Substitutions in a nanobody against a Deferribacter STAS/SEC14 domain-containing protein

The target was a STAS/SEC14 domain-containing protein from Deferribacter: MDRLQVISHKGKTIIYLDFSKATPMEFYQLIEEGKKVISSLQKGSVYTLVNVTDLMGGKEQQLALKDFAEHNKPFVKVGAVVGVTGWRKAVYSLILRLTGRKNLKLCNTLEEAKDWLATQ

The starting nanobody, numbered sequentially along its chain, was: QVQLVESGGGLVQAGGTLKLSCAASGSIANFLNVAWYRQAPGKQRELVASISSSGKMAYADSVKGRFTISKDNAENTLYLRMNSLKPEDTAVYYCKAKTLYRILLDNYWGQGTQVTVSS

All structures and binding outcomes described here were computed, and none was measured in an assay.

1. Leu32Tyr + Lys98Tyr + Leu105Trp probably impaired binding severely, judging by the prediction against the starting design. Leu32 in CDR1 had rested on target Glu33 and Lys36. In CDR3, Lys98 had formed salt bridges with target Asp2 and Glu33, and Leu105 had lain along the target strand at Leu4, Gln5 and Val6. The mutant could not be placed reliably on the target. Lost charge pairing or crowding by three aromatic rings may have been responsible. The starting design remained the incumbent.

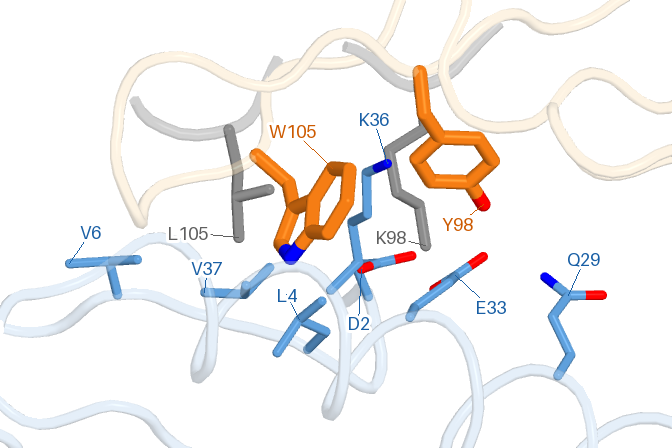
Leu105Trp and Lys98Tyr overlaid on the starting pose, with old side chains in gray, new ones in orange, and target residues including Asp2, Leu4, Val6 and Glu33 in blue. Only one of the repeated predictions is pictured each time, with dashes for its possible hydrogen bonds; the discussion ignores those that don't recur across predictions.

2. Leu32Gly + Ser54His + Ala58Asn was predicted to leave the binder holding the target far less tightly. Glycine removed the side chain that had covered target Glu33 and Lys36. In CDR2, histidine replaced a serine hydrogen-bonded to target Glu32, and asparagine replaced an alanine touching target Met25. No dependable model of the complex emerged, so the loss could not be traced to any one substitution.

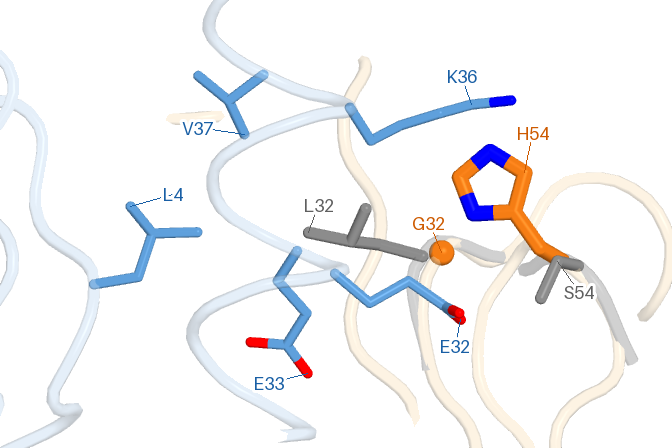
Ser54His and Leu32Gly overlaid on the starting pose, near target Glu32, Glu33, Lys36 and Val37.

3. The thing to know about Val34Leu + Lys56Val + Leu100Phe is that it strengthened the modelled interaction. In CDR3, Leu100 had contacted target Val37, whereas phenylalanine reached Leu41 as well, plausibly covering more of this hydrophobic patch. Val56 in CDR2 settled against target Glu32, which the lysine had only grazed, and position 34 in CDR1 made no lasting contact with either side chain. Binder Leu32 also reached target Val37, Asn107 gained a hydrogen bond to target Asp2, and Ser52 lost one to target Glu32. All three substitutions were carried forward as the new incumbent.

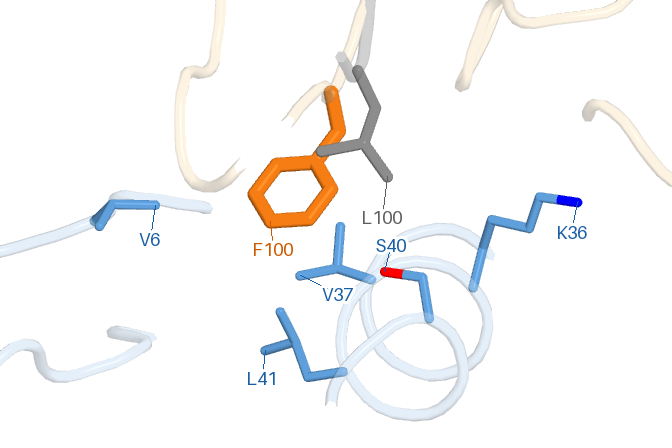
Leu100Phe with target Val6, Lys36, Val37, Ser40 and Leu41.

4. When Asn33Ser was made in this binder, predicted binding went up. The CDR1 asparagine had leaned on target Glu33 while hydrogen-bonding to target Gln29. Serine kept the packing and moved its hydrogen bond to Glu33 itself. A short hydroxyl side chain is a good partner for a nearby carboxylate, which may explain why the mutant gained even though binder Asn107 lost its bond to target Asp2. This mutant became the incumbent.

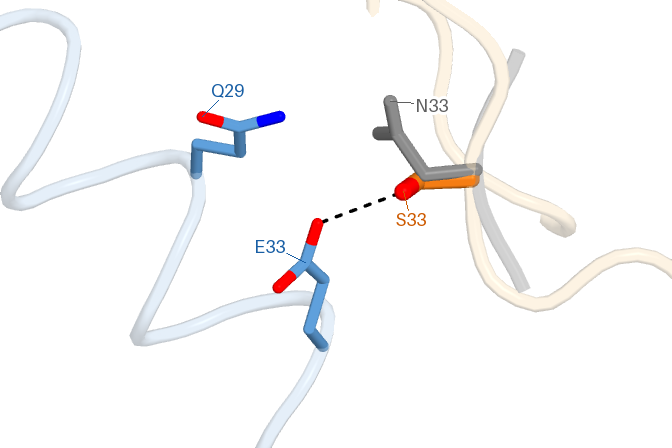
Asn33Ser with target Gln29 and Glu33.

5. Model output for Ser54Arg + Phe100Val + Leu105Val: impaired binding to the target. Arg54 turned a marginal contact with target Glu32 into a salt bridge, but both CDR3 side chains became shorter. Val100 lost target Leu41 and scarcely reached Val37, while Val105 kept target Leu4 and lost Gln5. The new charge pair apparently could not make up for the reduced packing.

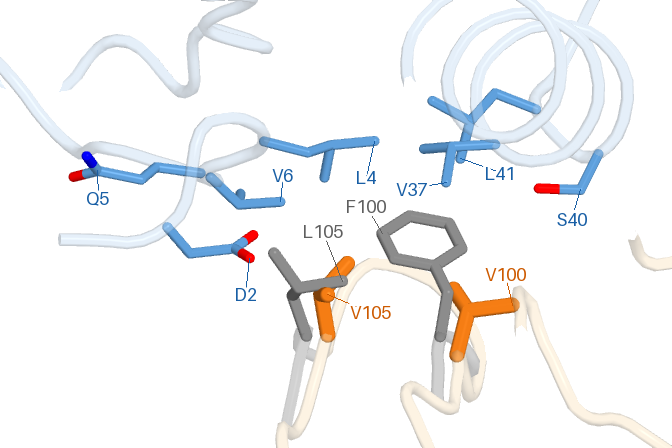
Leu105Val and Phe100Val with target Leu4, Gln5, Val6, Val37 and Leu41.

6. Ser54Ile + Phe100Leu probably impaired binding, and the computed loss was large. Isoleucine at 54 only brushed target Glu32, as serine had. Leucine at 100 kept target Val37 but gave up Leu41, again suggesting that the ring's reach mattered. The contacts did not explain why this mutant fell further than the preceding one, which had an even smaller residue at 100, and Ile54 may have had a cost of its own.

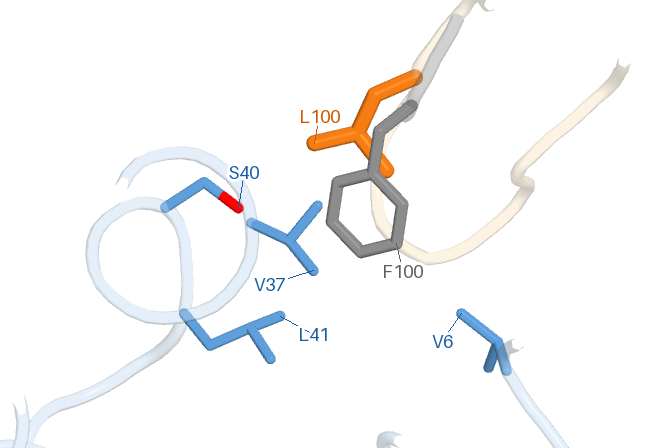
Phe100Leu with target Val6, Val37, Ser40 and Leu41.

7. In the prediction, Ser53Pro + Phe100Val + Leu105Ile left the binder gripping the target less tightly. Pro53 in CDR2 nestled against target Glu32 and Lys36, where serine had barely met Lys36. Ile105 kept target Leu4 and exchanged Gln5 for Val6, which binder Ile103 also contacted. However, Val100 gave up most of the contact with target Val37 and Leu41, and binder Lys96 lost its salt bridge to target Asp2. These losses seemed to outweigh the additions.

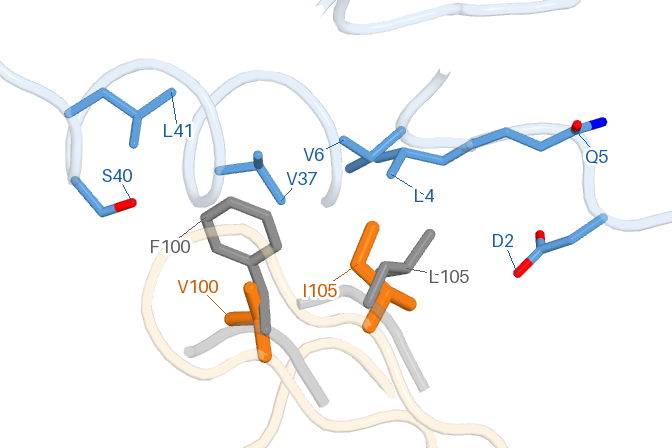
Leu105Ile and Phe100Val with target Leu4, Gln5, Val6, Val37 and Leu41.

8. The thing to know about Val56Tyr is that it left the predicted interaction about as strong as before. Val56 had no stable contact in the model of this incumbent, whereas tyrosine lay against target Tyr28 and Glu32. At target Asp2, binder Asn107 regained its hydrogen bond while Lys96 lost its salt bridge. The gains and the loss may have cancelled, and the incumbent kept its valine.

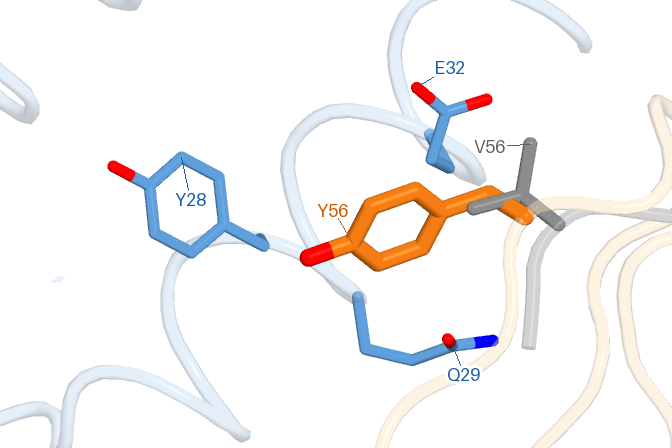
Val56Tyr with target Tyr28, Gln29 and Glu32.

9. With Ser50Leu + Lys98Phe + Leu105Asn in the binder, computed binding went down sharply. Ser50 in CDR2 had sat at the edge of target Met25 and Gln29, where leucine added bulk. Phenylalanine at 98 could not replace the salt bridges to target Asp2 and Glu33, and Asn105 brought a polar amide to a position that had packed against target Leu4 and Gln5. Each was a plausible liability, but the mutant's placement was too uncertain to tell them apart.

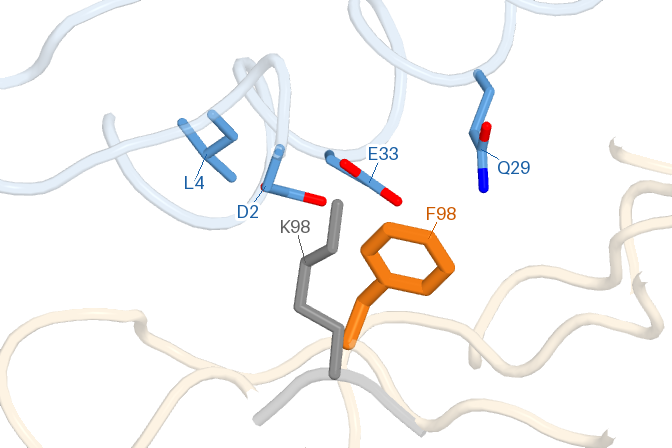
Lys98Phe overlaid on the incumbent's pose, near target Asp2, Leu4, Gln29 and Glu33.

10. Model output for Ser50Ala + Leu105Tyr: greatly impaired binding. Alanine merely removed a hydroxyl from a residue in slight contact with target Met25 and Gln29, while tyrosine put a large ring where leucine had fitted against target Leu4 and Gln5. Crowding at that strand seemed the likelier cause, although there was no trustworthy bound structure and neither substitution was tried alone.

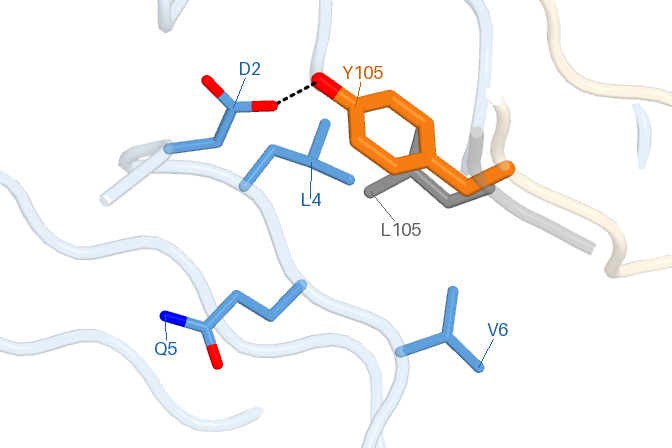
Leu105Tyr with target Asp2, Leu4, Gln5 and Val6.

11. Tyr59Trp + Ile103Thr + Leu105Arg probably impaired binding, by a wide predicted margin. Tyr59 in CDR2 had only skimmed target Met25, and Ile103 in CDR3 had done the same at target Val6 and Leu41. Leu105, against target Leu4 and Gln5, had been the most engaged of the three. The mutant found no convincing position on the target, perhaps because two aliphatic CDR3 side chains had become polar or charged.

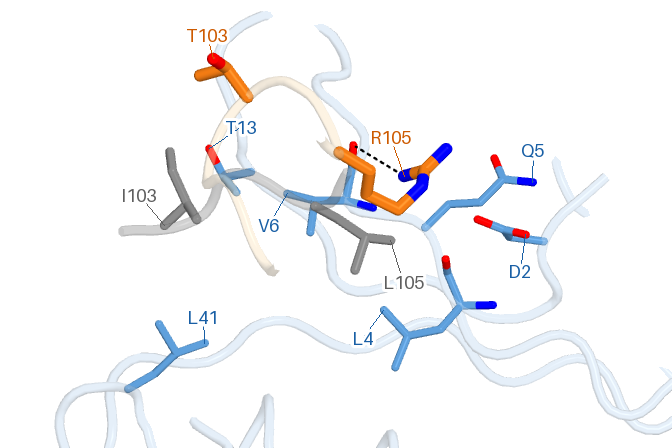
Leu105Arg and Ile103Thr with target Leu4, Gln5, Val6, Thr13 and Leu41.

12. Ser50Arg + Leu105His was expected to leave the binder attached much less tightly. Arginine placed a long, charged side chain where a small serine had bordered target Met25 and Gln29, and histidine offered a polar ring to target Leu4 and Gln5 in place of leucine. The binding geometry was again unresolved, so either change could have contributed. The incumbent was still mutant 4.

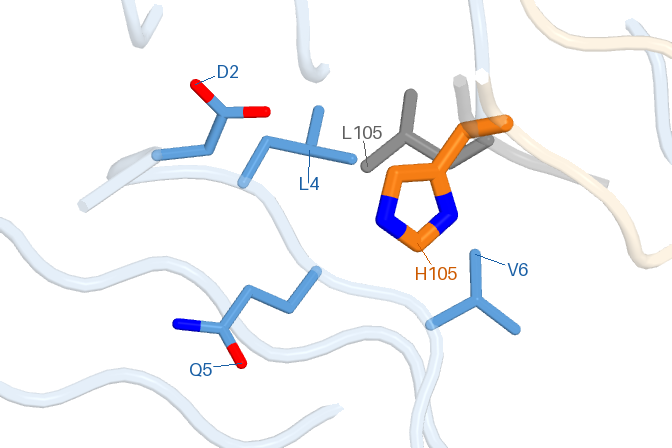
Leu105His with target Asp2, Leu4, Gln5 and Val6.

13. The thing to know about Gly55Asp + Ile103Leu is that it strengthened the computed interaction. Ile103 had hardly touched target Val6 and Leu41, whereas leucine, which branches further from the backbone, packed against Thr13 on a target strand. Binder Asn107 also recovered its hydrogen bond to target Asp2. Position 55 in CDR2 had no persistent contact before or after, though an indirect effect on its loop was possible. Both substitutions entered the incumbent.

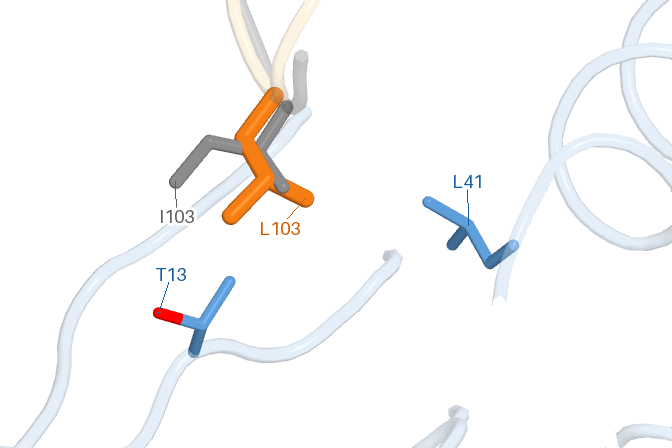
Ile103Leu with target Thr13 and Leu41.

14. When Leu32Trp + Ser53Asp + Tyr59Ile was introduced, predicted binding went down steeply. Trp32 kept leucine's contacts with target Glu33, Lys36 and Val37 and added Leu4. Asp53 turned packing against target Lys36 into a salt bridge, and position 59 stayed at the fringe of target Met25. Yet binder Ser33, Ser52 and Ala58 lost their packing against target Glu33, Glu32 and Met25, respectively. The bulky tryptophan may have pushed its neighbours off the helix, showing how local gains can come with losses elsewhere.

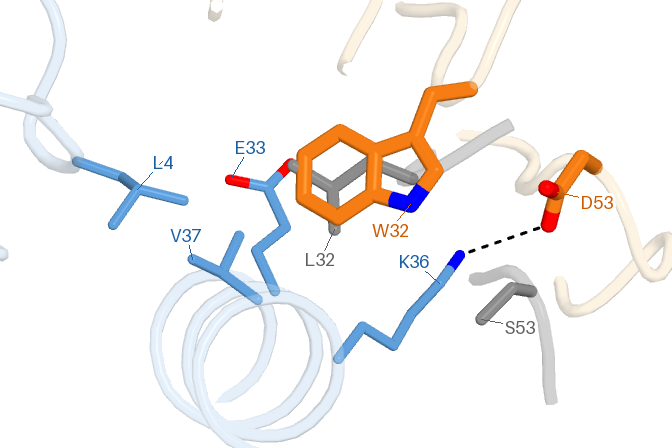
Leu32Trp and Ser53Asp with target Leu4, Glu33, Lys36 and Val37.

15. Model output for Asn30Ser + Ala58Asn + Asp106Asn: essentially unaltered binding. Ser30 in CDR1 picked up only a glancing contact with target Lys36, Asn58 rested on target Met25 as alanine had, and position 106 in CDR3 remained without a steady partner. The apparent tolerance of Asn58 suggested that mutant 2 had suffered mainly from its other substitutions. The incumbent was unchanged.

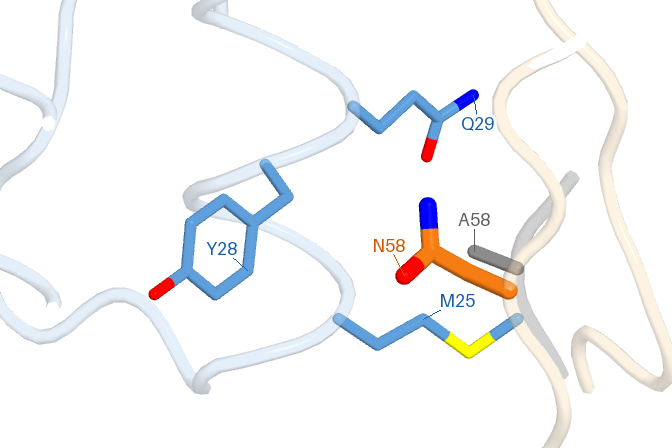
Ala58Asn with target Met25, Tyr28 and Gln29.

16. Leu103Glu probably impaired binding, according to the model. Glutamate left target Thr13 and lay against target Leu41, a hydrophobic side chain that offers a carboxylate no partner. Binder Ser52 also lost its packing against target Glu32, and Asn107 its hydrogen bond to target Asp2. As a lone substitution, this gave fairly direct evidence that position 103 was better served by leucine than by a negative charge.

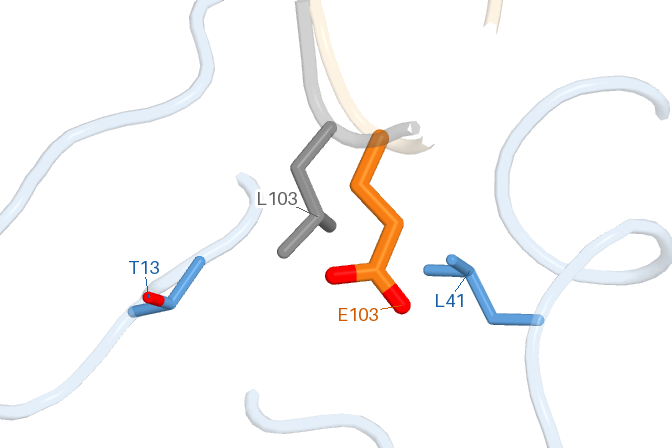
Leu103Glu with target Thr13 and Leu41.

17. Ser50Gly + Phe100Leu + Leu105Gly was predicted to leave the binder holding the target far more loosely. The mutant gave up the ring that had spanned target Val37 and Leu41, the whole side chain facing target Leu4 and Gln5, and a faint contact with target Met25 and Gln29. No reliable complex was obtained. Lost packing and the flexibility of two new glycines were both reasonable explanations.

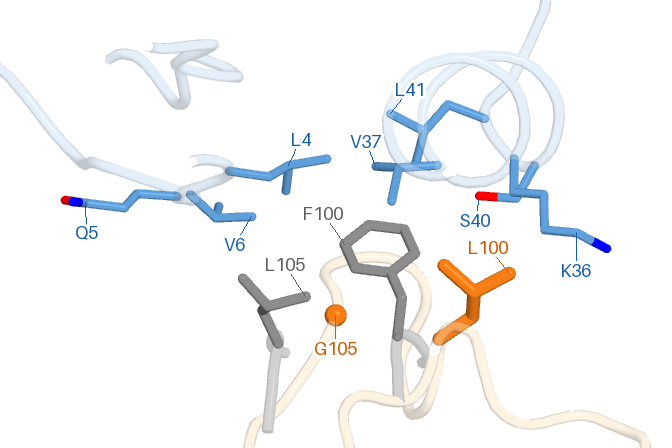
Phe100Leu and Leu105Gly with target Leu4, Gln5, Val6, Val37 and Leu41.

18. The thing to know about Leu104Val + Leu105Ile is that it strengthened the predicted interaction. Ile105 retained target Leu4 and Gln5 and added Val6, while position 104 had no regular contact either way. Both new residues are beta-branched and favor an extended backbone, which may have suited a loop lying beside a strand. Ile105 had also appeared in mutant 7, where its companions could have masked a benefit. The pair was carried forward.

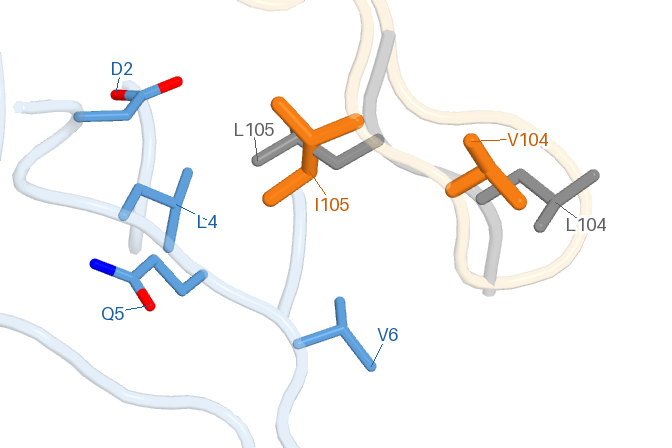
Leu105Ile and Leu104Val with target Asp2, Leu4, Gln5 and Val6.

Mutant 18 was the best design overall, with a confidently modelled interface and far better predicted binding than the start. It carried Asn33Ser + Val34Leu + Gly55Asp + Lys56Val + Leu100Phe + Ile103Leu + Leu104Val + Leu105Ile.

Its sequence was: QVQLVESGGGLVQAGGTLKLSCAASGSIANFLSLAWYRQAPGKQRELVASISSSDVMAYADSVKGRFTISKDNAENTLYLRMNSLKPEDTAVYYCKAKTFYRLVIDNYWGQGTQVTVSS

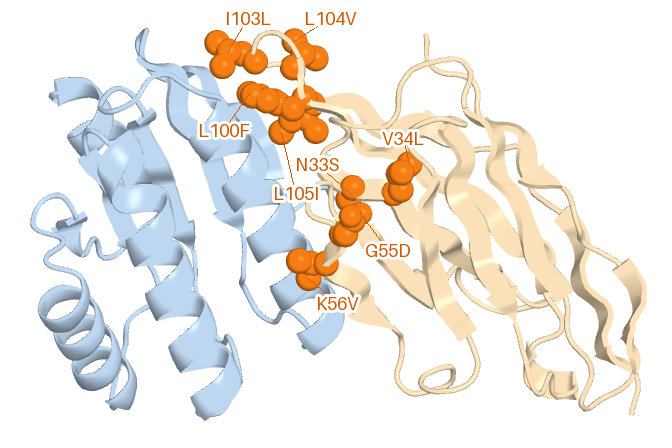
The whole final complex, with the target in pale blue, the binder in pale orange and the side chains that differ from the start as orange spheres.

Against this target, the predictions favored a CDR3 that combined well-fitted hydrophobic side chains with a positive charge. Phenylalanine at 100 spanned target Val37 and Leu41, and isoleucine or leucine at 105 followed the target strand from Leu4 to Val6. Lys98 paired with target Asp2 and Glu33, supported by a hydrogen bond from binder Asn107 to that same aspartate. Leucine was preferred to glutamate at 103, although its contact with target Thr13 was not a firm feature of the final model.

Along the target helix, the predictions favored small or medium side chains. Binder Leu32 covered target Glu33, Lys36 and Val37, and Ser33, the only gain isolated by a single substitution, hydrogen-bonded to target Glu33. Binder Ser52 and Val56 met target Glu32, Ser53 met target Lys36, and Ala58 and framework Leu47 shared target Met25.

The predictions disfavored mutants with a smaller residue at 100, an aromatic ring at 98, glycine or an aromatic ring at 32, or an aromatic, polar or very small residue at 105. These patterns came from combined substitutions, so individual blame remained uncertain, especially for position 50, which never changed without 105. New salt bridges from CDR2 did not rescue mutants that lost packing elsewhere.